The starting design is a nanobody directed at a DUF6455 domain-containing protein from Thalassovita, and it sits against a largely helical surface. Any effect on binding described here, like every structure, is predicted by computation rather than measured.

Target: MQNDTPNRRHMELFHHMAEALGVDLEKEILSGRMKLGDLTTSIERCKQCAGPGACRAWLDHARPGLEASTPSYCRNSEMLQIQRVMSHLPQE

Starting design: EVQLVESGGGLVQPGGSLRLSCAASGRGTLIFAMGWFRQAPGKGRELVASIEIFGDGTYYPDSVEGRFTISRDNAKRMVYLQMNSLRAEDTAVYYCAADTSIDLTGEYDYWGQGTQVTVSS

In silico complex, binder last:
């Protein structure tokens, strides 16, 4: 199998972080509020993160939809906050 | 972790139609494409339809184009294969499969158990 494990691992971490902030990635992509290119960029940011172990530990204690922000080290913090705001926008 | 469950297989006469369904379940994993494969006895698995989940792309090989149609219902997490003008050569076990790679590598990671389709007089 090609280098599927790092992409899968970081995709899972990013997906879990989005859930913690109340962002449903499937719904956002299907609606067009988020593009697949944005998802790819977010995964690459996650792969550049120095703290995937700290991220997983934080996520183990997070509750879906209840977290106001990511940990300070998360390189996807701004993107996720924007996406959460966009998720509440009315249908265009 | 994704689970795929096929249904709708059976015995049908040549020229008939059959609709296969695939229910996807699981969490923490996004599915980027779904495919239907078939395998006749003594042959390799053959892709007969695929559909992008987050786009408009579909694919059919020449052997089924015009006869098979793949579709999806994202709200129900269902993918369907409508098979029309069935022929004896379509007899096979049909498998639903999911590609969870954002790059759409065509390396389907998850597979259903398969459903038998038999086209016979």
């Amino acid at each position: 199998m090609q280098n599927d494990t790092p992409n899968r691992r970081h995709m899972e971490l990013f997906h879990h972080m989005a859930e913690a902030l109340g962002v449903d990635l499937e719904k956002e992509i299907l609606s067009g509020r988020m593009k697949l290119g944005d998802l790819t960029t977010s995964i690459e940011r996650c792969k550049q993160c120095a703290g995937p172990g700290a991220c997983r530990a934080w996520l183990d204690h997070a509750r879906p939809g209840l977290e106001a922000s990511t940990p300070s080290y998360c390189r996807n913090s701004e993107m996720l906050q924007i996406q959460r705001v966009m998720s509440h926008l009315p249908q265009e | 972790e994704v689970q795929l469950v096929e249904s709708g297989g059976g015995l049908v006469q040549p020229g008939g139609s059959l609709r296969l369904s695939c229910a996807a379940s699981g969490r923490g994993t996004l599915i980027f494409a779904m495919g239907w494969f078939r395998q006749a006895p003594g042959k390799g698995r053959e892709l007969v339809a695929s559909i992008e989940i987050f786009g408009d792309g579909t694919y059919y090989p020449d052997s089924v184009e015009g006869r098979f149609t793949i579709s999806r219902d994202n709200a129900k997490r269902m993918v369907y294969l409508q098979m029309n003008s069935l022929r004896a050569e379509d007899t096979a076990v049909y498998y639903c499969a999911a590609d969870t790679s954002i790059d759409l590598t065509g390396e389907y990671d998850y597979w259903g158990q398969g459903t038998q389709v038999t086209v016979s007089s």

Residues are numbered sequentially along each chain. In CDR1, binder Leu30 packs against target Met11, His15, Leu25 and Glu26, and binder Phe32 against target Leu36 and Leu39. Phe54 in CDR2 covers target Glu26, Ile29, Leu30 and Leu36. In CDR3, Ile102 rests on target Leu39, and Asp109 forms a salt bridge with target Arg8. From the framework, Asn74 meets target Leu30 and Arg77 pairs with target Glu26. Every change below is in the binder.

## Mutant 1: CDR1 and CDR2

The changes p.Gly28Phe/p.Phe54Tyr replace a glycine that grazes target Glu12 and His15 and the ring covering target Glu26, Ile29, Leu30 and Leu36. The predicted effect is strongly negative, with no reliable pose. Either the bulk at 28 or the hydroxyl at 54 may be hard to accommodate.

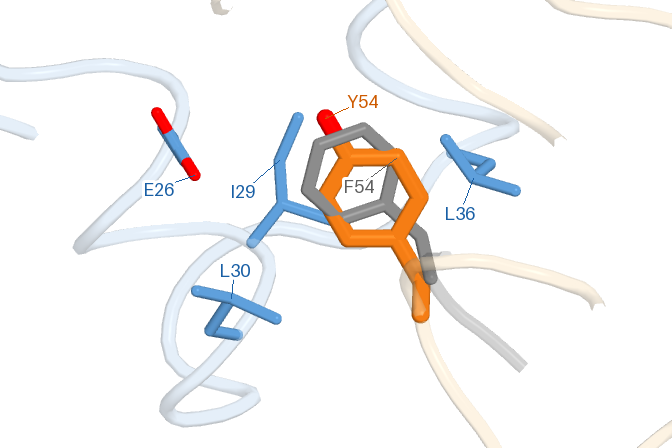
The change p.Phe54Tyr, overlaid on the earlier pose, with the old side chain gray, the new one orange, and target Glu26, Ile29, Leu30 and Leu36 blue. Each close-up shows one of several predicted models, with close polar atoms joined by dashes; some don't hold up in repeat predictions, and the text doesn't count them.

## Mutant 2: CDR1 and CDR3

In p.Phe32Ser/p.Asp109Glu, the ring on target Leu36 and Leu39 shrinks and the acid paired with target Arg8 lengthens. This mutant is far inferior by the score and cannot be placed with confidence. Lost hydrophobic packing is a plausible cause, though the changes are not separated.

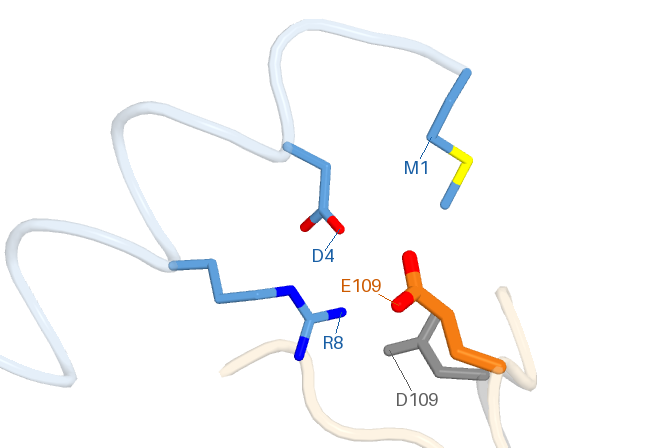
The change p.Asp109Glu, overlaid on the earlier pose, near target Met1, Asp4 and Arg8.

## Mutant 3: positions 104 and 105

Neither CDR3 residue replaced in p.Leu104Gly/p.Thr105Arg has a consistent target contact. The predicted effect is about neutral, and the starting design remains the running best. Gly104 stays clear and Arg105 only brushes target Gln2, suggesting that both positions are peripheral.

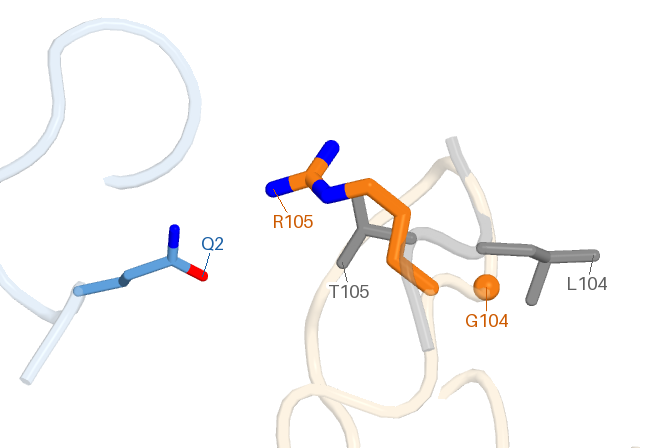
The changes p.Leu104Gly/p.Thr105Arg with target Gln2.

## Mutant 4: position 54

On its own, p.Phe54Val removes the ring from target Glu26, Ile29, Leu30 and Leu36. It is predicted to weaken binding, and no dependable pose emerges. Valine is hydrophobic but probably too short to span this patch.

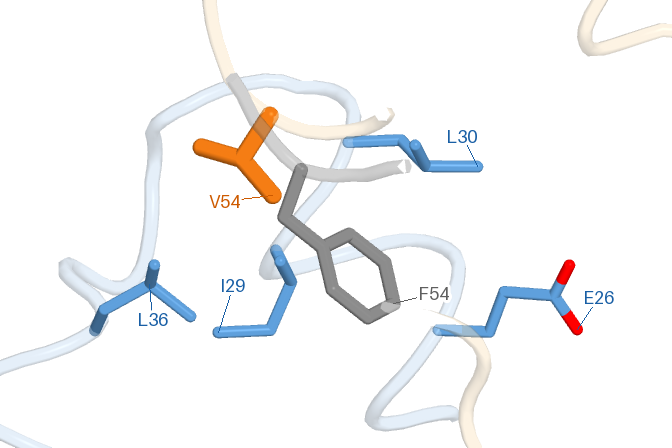
The change p.Phe54Val with target Glu26, Ile29, Leu30 and Leu36.

## Mutant 5: positions 32 and 110

The pair p.Phe32Asn/p.Tyr110Leu alters the contact with target Leu36 and Leu39, along with a CDR3 tyrosine that has no regular partner. The predicted effect is sharply negative and the pose is uncertain. A polar amide likely suits the leucines poorly, although Leu110 may contribute.

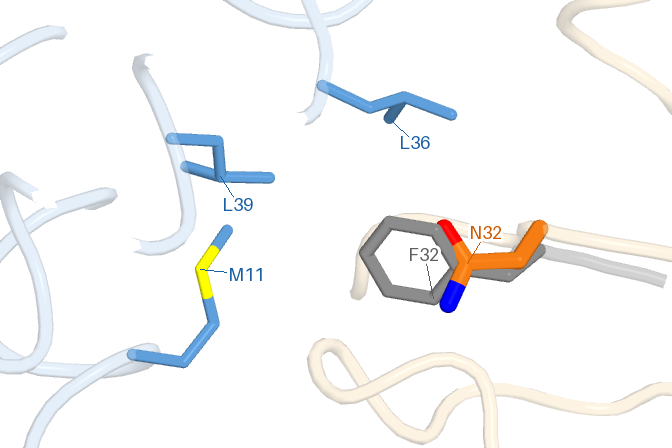
The change p.Phe32Asn with target Met11, Leu36 and Leu39.

## Mutant 6: positions 54 and 110

With p.Phe54Leu/p.Tyr110Trp, the ring over target Ile29, Leu30 and their neighbors becomes aliphatic, and the noncontacting tyrosine grows. By the score the mutant is much inferior, again without a trustworthy pose. Leucine may not reproduce the flat face of phenylalanine, but Trp110 could also be responsible.

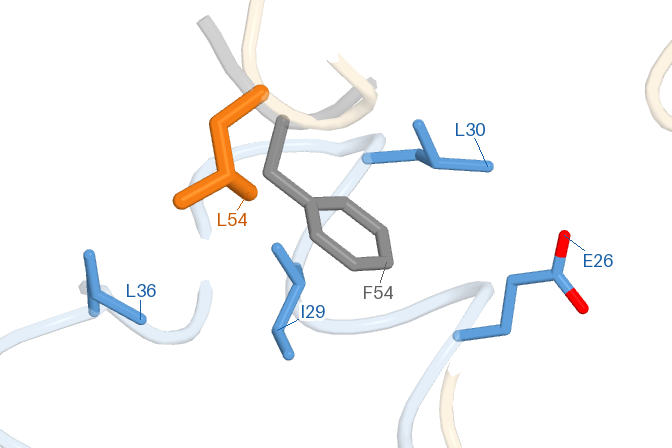
The change p.Phe54Leu with target Glu26, Ile29, Leu30 and Leu36.

## Mutant 7: position 101

The change p.Ser101Glu replaces a CDR3 serine that makes no sustained target contact. It is predicted to strengthen binding, and this mutant becomes the running best. Glu101 hydrogen-bonds to target Thr5 and Asn7 and packs against Asn7. Nearby, binder Asp99 gains a salt bridge with target Arg8, Asp103 a hydrogen bond to Asn7, and Glu107 a backbone hydrogen bond to Arg8. The longer, acidic side chain appears to settle the loop against the target's N-terminal region.

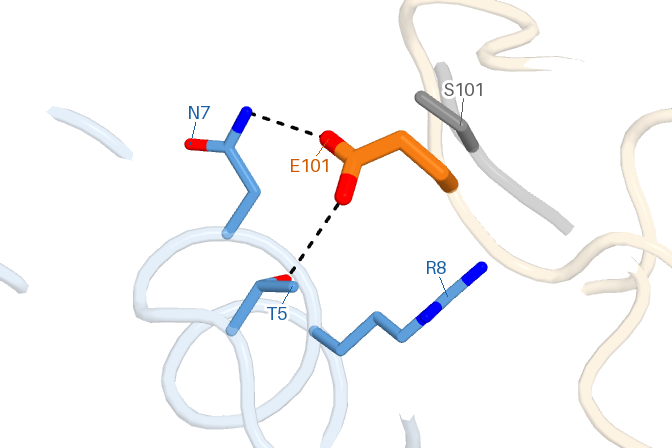
The change p.Ser101Glu with target Thr5, Asn7 and Arg8.

## Mutant 8: positions 27 and 29

In CDR1, p.Arg27Ile/p.Thr29Ser replaces an arginine paired with target Glu19 and a threonine lightly touching target Met11, Glu12 and His15. The result is inferior by the score. Ile27 only skims Glu19, and Ser29 skims target Met1 and His15. The missing salt bridge is a likely, though unisolated, cause.

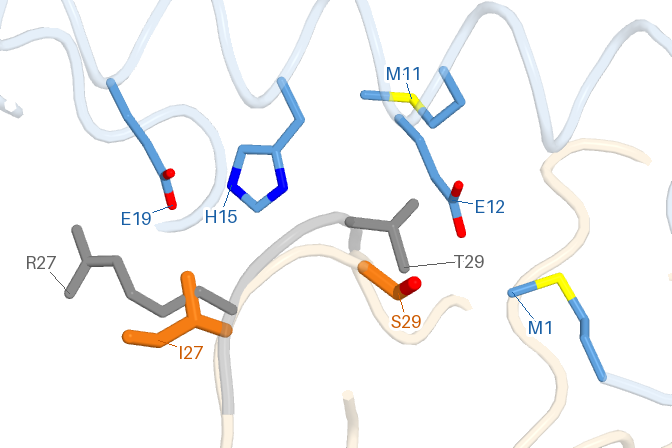
The changes p.Arg27Ile/p.Thr29Ser with target Met1, Met11, Glu12, His15 and Glu19.

## Mutant 9: positions 101 and 105

The changes p.Glu101Ser/p.Thr105Gly remove the glutamate bonded to target Thr5 and Asn7 and a threonine grazing target Arg8. The predicted effect is negative. Neither new residue holds a contact, binder Asp99 and Thr100 lose their bonds to Arg8, and Ile102 leaves target Ile43. This agrees with Glu101 supporting the wider loop.

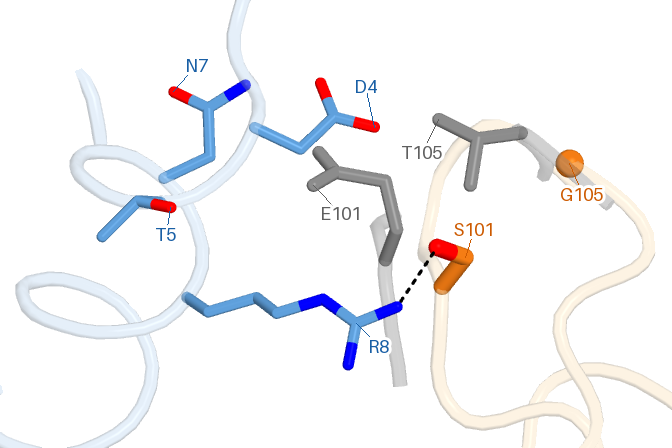
The changes p.Glu101Ser/p.Thr105Gly with target Asp4, Thr5, Asn7 and Arg8.

## Mutant 10: positions 28 and 55

Two glycines are replaced in p.Gly28Pro/p.Gly55Glu: the first grazes target Glu12 and His15, and the second, in CDR2, has no stable contact. The mutant is superior by the score and becomes the running best, retaining Glu101. Pro28 keeps the same light contacts, Glu55 packs against target Leu36, and binder Arg27 trades target Glu19 for salt bridges with Asp24 and Glu26. A stiffer CDR1, the added packing, or both may account for the gain.

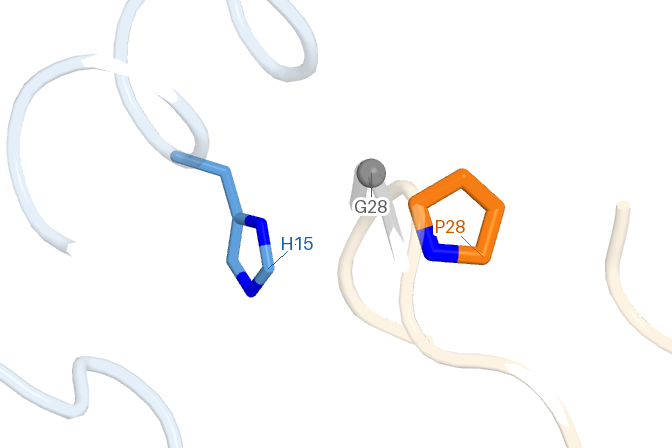
The change p.Gly28Pro with target His15.

## Mutant 11: position 32

The single change p.Phe32Leu replaces a ring that now packs against target Met11, Leu36 and Leu39. It is predicted to weaken binding greatly. Leu32 makes only glancing contact with Met11 and Leu39, and the pose shifts. Binder Arg27 returns to target Glu19, Pro28 engages Glu12 and His15, and Phe54 loses Glu26. Hydrophobicity alone seems insufficient here without the ring's size and shape.

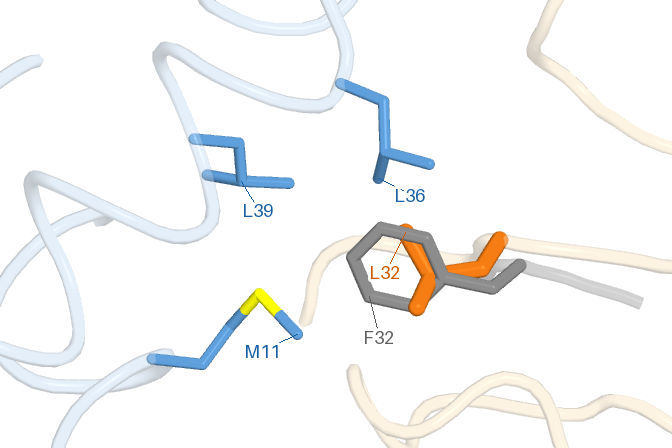
The change p.Phe32Leu with target Met11, Leu36 and Leu39.

## Mutant 12: positions 54 and 102

In p.Phe54Tyr/p.Ile102Met, the CDR2 ring gains a hydroxyl, and the isoleucine against target Asn7, Leu39, Thr40 and Ile43 becomes unbranched. The predicted effect is strongly negative. Tyr54 loses target Leu36 but keeps Glu26, Ile29 and Leu30, while Met102 exchanges Asn7 and Ile43 for Met11. The links from binder Arg27 to target Glu26, Asp99 to Arg8 and Glu101 to Thr5 also disappear. Either change could have disturbed the fit.

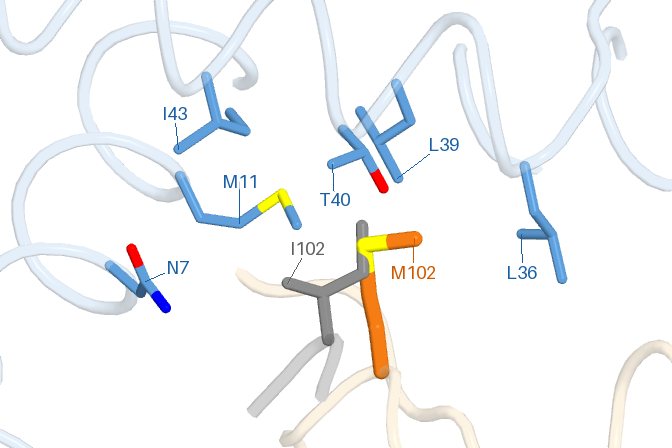
The change p.Ile102Met with target Asn7, Met11, Leu36, Leu39, Thr40 and Ile43.

## Mutant 13: position 101

The change p.Glu101Arg reverses the charge of a residue that bonds to target Thr5 and Asn7 and lies against Arg8. By the score it is far inferior. Arg101 sits close to the likewise positive Arg8, whose salt bridge with binder Asp99 is lost, and binder Arg27 reverts to target Glu19. Repulsion probably compounds the loss of the hydrogen bonds.

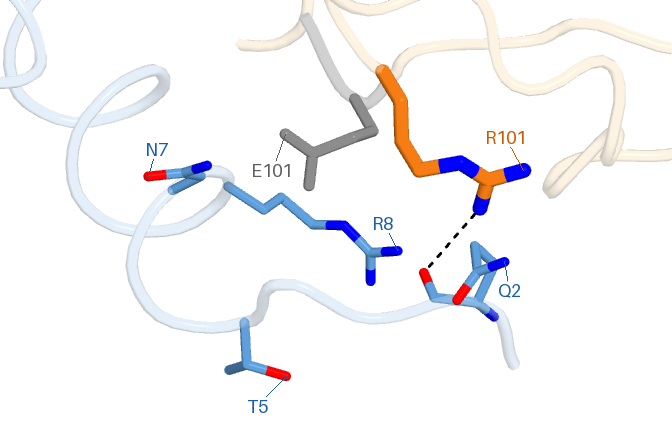
The change p.Glu101Arg with target Gln2, Thr5, Asn7 and Arg8.

## Mutant 14: positions 32 and 100

The pair p.Phe32Ile/p.Thr100Glu replaces the ring on target Met11, Leu36 and Leu39 and a threonine hydrogen-bonded to target Arg8. It is predicted to weaken binding severely, leaving no credible pose. This fits a need for the ring, although the effect of Glu100 cannot be separated.

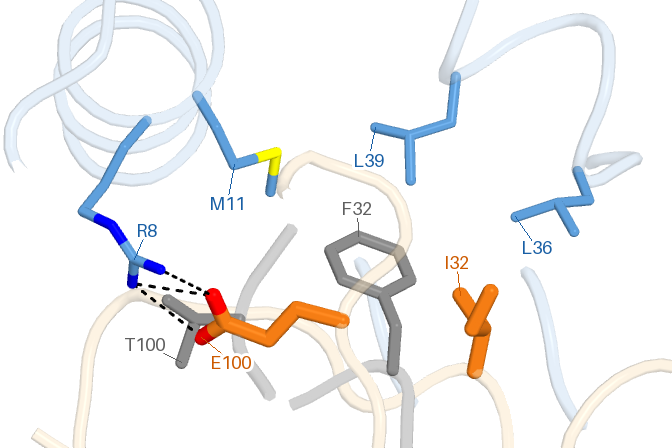
The changes p.Phe32Ile/p.Thr100Glu with target Arg8, Met11, Leu36 and Leu39.

## Mutant 15: positions 29 and 107

In p.Thr29His/p.Glu107Asp, the threonine skims target Met11, Glu12 and His15, while the glutamate hydrogen-bonds to target Asn3 and makes a backbone bond with Arg8. A large negative effect is predicted. Asp107 keeps those bonds, His29 packs on Glu12, and binder Glu101 pairs with Arg8. However, binder Arg27 loses target Asp24 and Glu26, and Ile102 loses Asn7. The local contacts do not explain so large a drop.

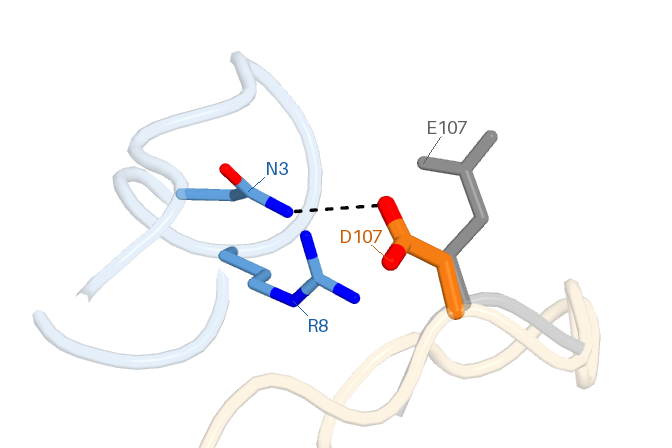
The change p.Glu107Asp with target Asn3 and Arg8.

## Mutant 16: position 99

The change p.Asp99Glu adds a methylene to an acid paired with target Arg8. The mutant is much inferior by the score. Glu99 finds no lasting contact, binder Glu107 loses its backbone bond to Arg8, and Arg27 loses target Asp24 and Glu26. Since the charge is unchanged, side-chain length probably matters.

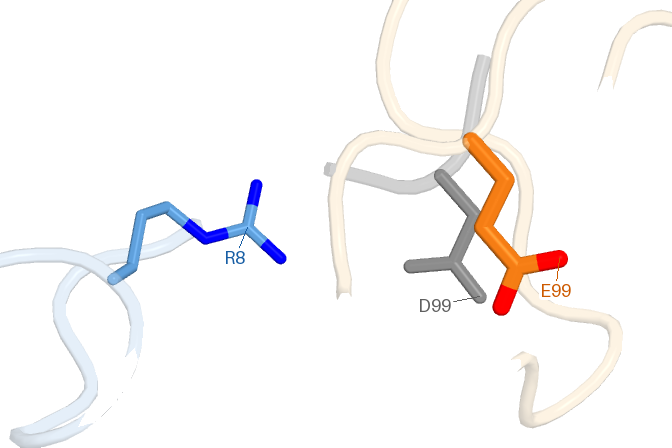
The change p.Asp99Glu with target Arg8.

## Mutant 17: position 100

With p.Thr100Leu, a residue hydrogen-bonded to target Arg8 becomes nonpolar. This is predicted to weaken binding greatly. Leu100 only brushes Arg8, binder Glu101 replaces Asp99 in a salt bridge with it, and Arg27 swings back to target Glu19. A small polar side chain seems to help organize this cluster.

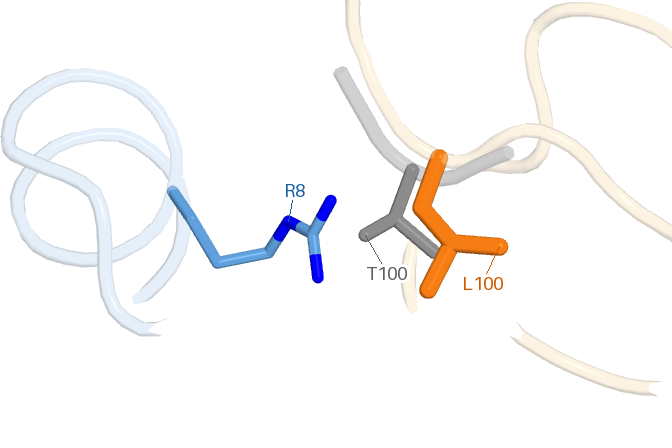
The change p.Thr100Leu with target Arg8.

## What the target favors

The best design overall is mutant 10, carrying p.Gly28Pro/p.Gly55Glu/p.Ser101Glu. It is far superior to the start by the score, and its predicted interface is moderately confident.

Final design: EVQLVESGGGLVQPGGSLRLSCAASGRPTLIFAMGWFRQAPGKGRELVASIEIFEDGTYYPDSVEGRFTISRDNAKRMVYLQMNSLRAEDTAVYYCAADTEIDLTGEYDYWGQGTQVTVSS

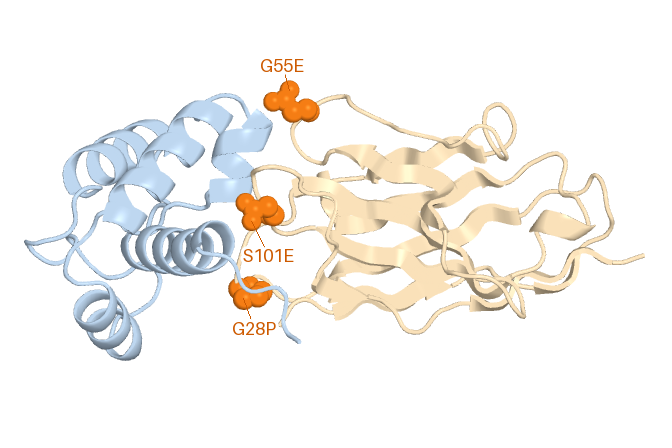
The final complex, with the target pale blue, the binder pale orange, and side chains that differ from the start as orange spheres.

The predictions favor phenylalanine at binder position 32, against target Met11, Leu36 and Leu39, and at 54, against target Glu26, Ile29, Leu30 and Leu36. Binder Leu30, never varied, and Ile102, varied only in a pair, extend this hydrophobic contact.

Around target Thr5, Asn7 and Arg8, they favor a precisely fitted acidic and polar CDR3: a short aspartate at 99, threonine at 100 and glutamate at 101, supported by Asp103, Glu107 and Asp109. At the other edge, binder Arg27 complements target Asp24 and Glu26, while Pro28 and Glu55 are favored as a pair. Positions 104 and 105 appear tolerant.

The predictions argue against smaller or polar replacements for either phenylalanine, a positive charge at 101, leucine at 100, and even a slightly longer acid at 99.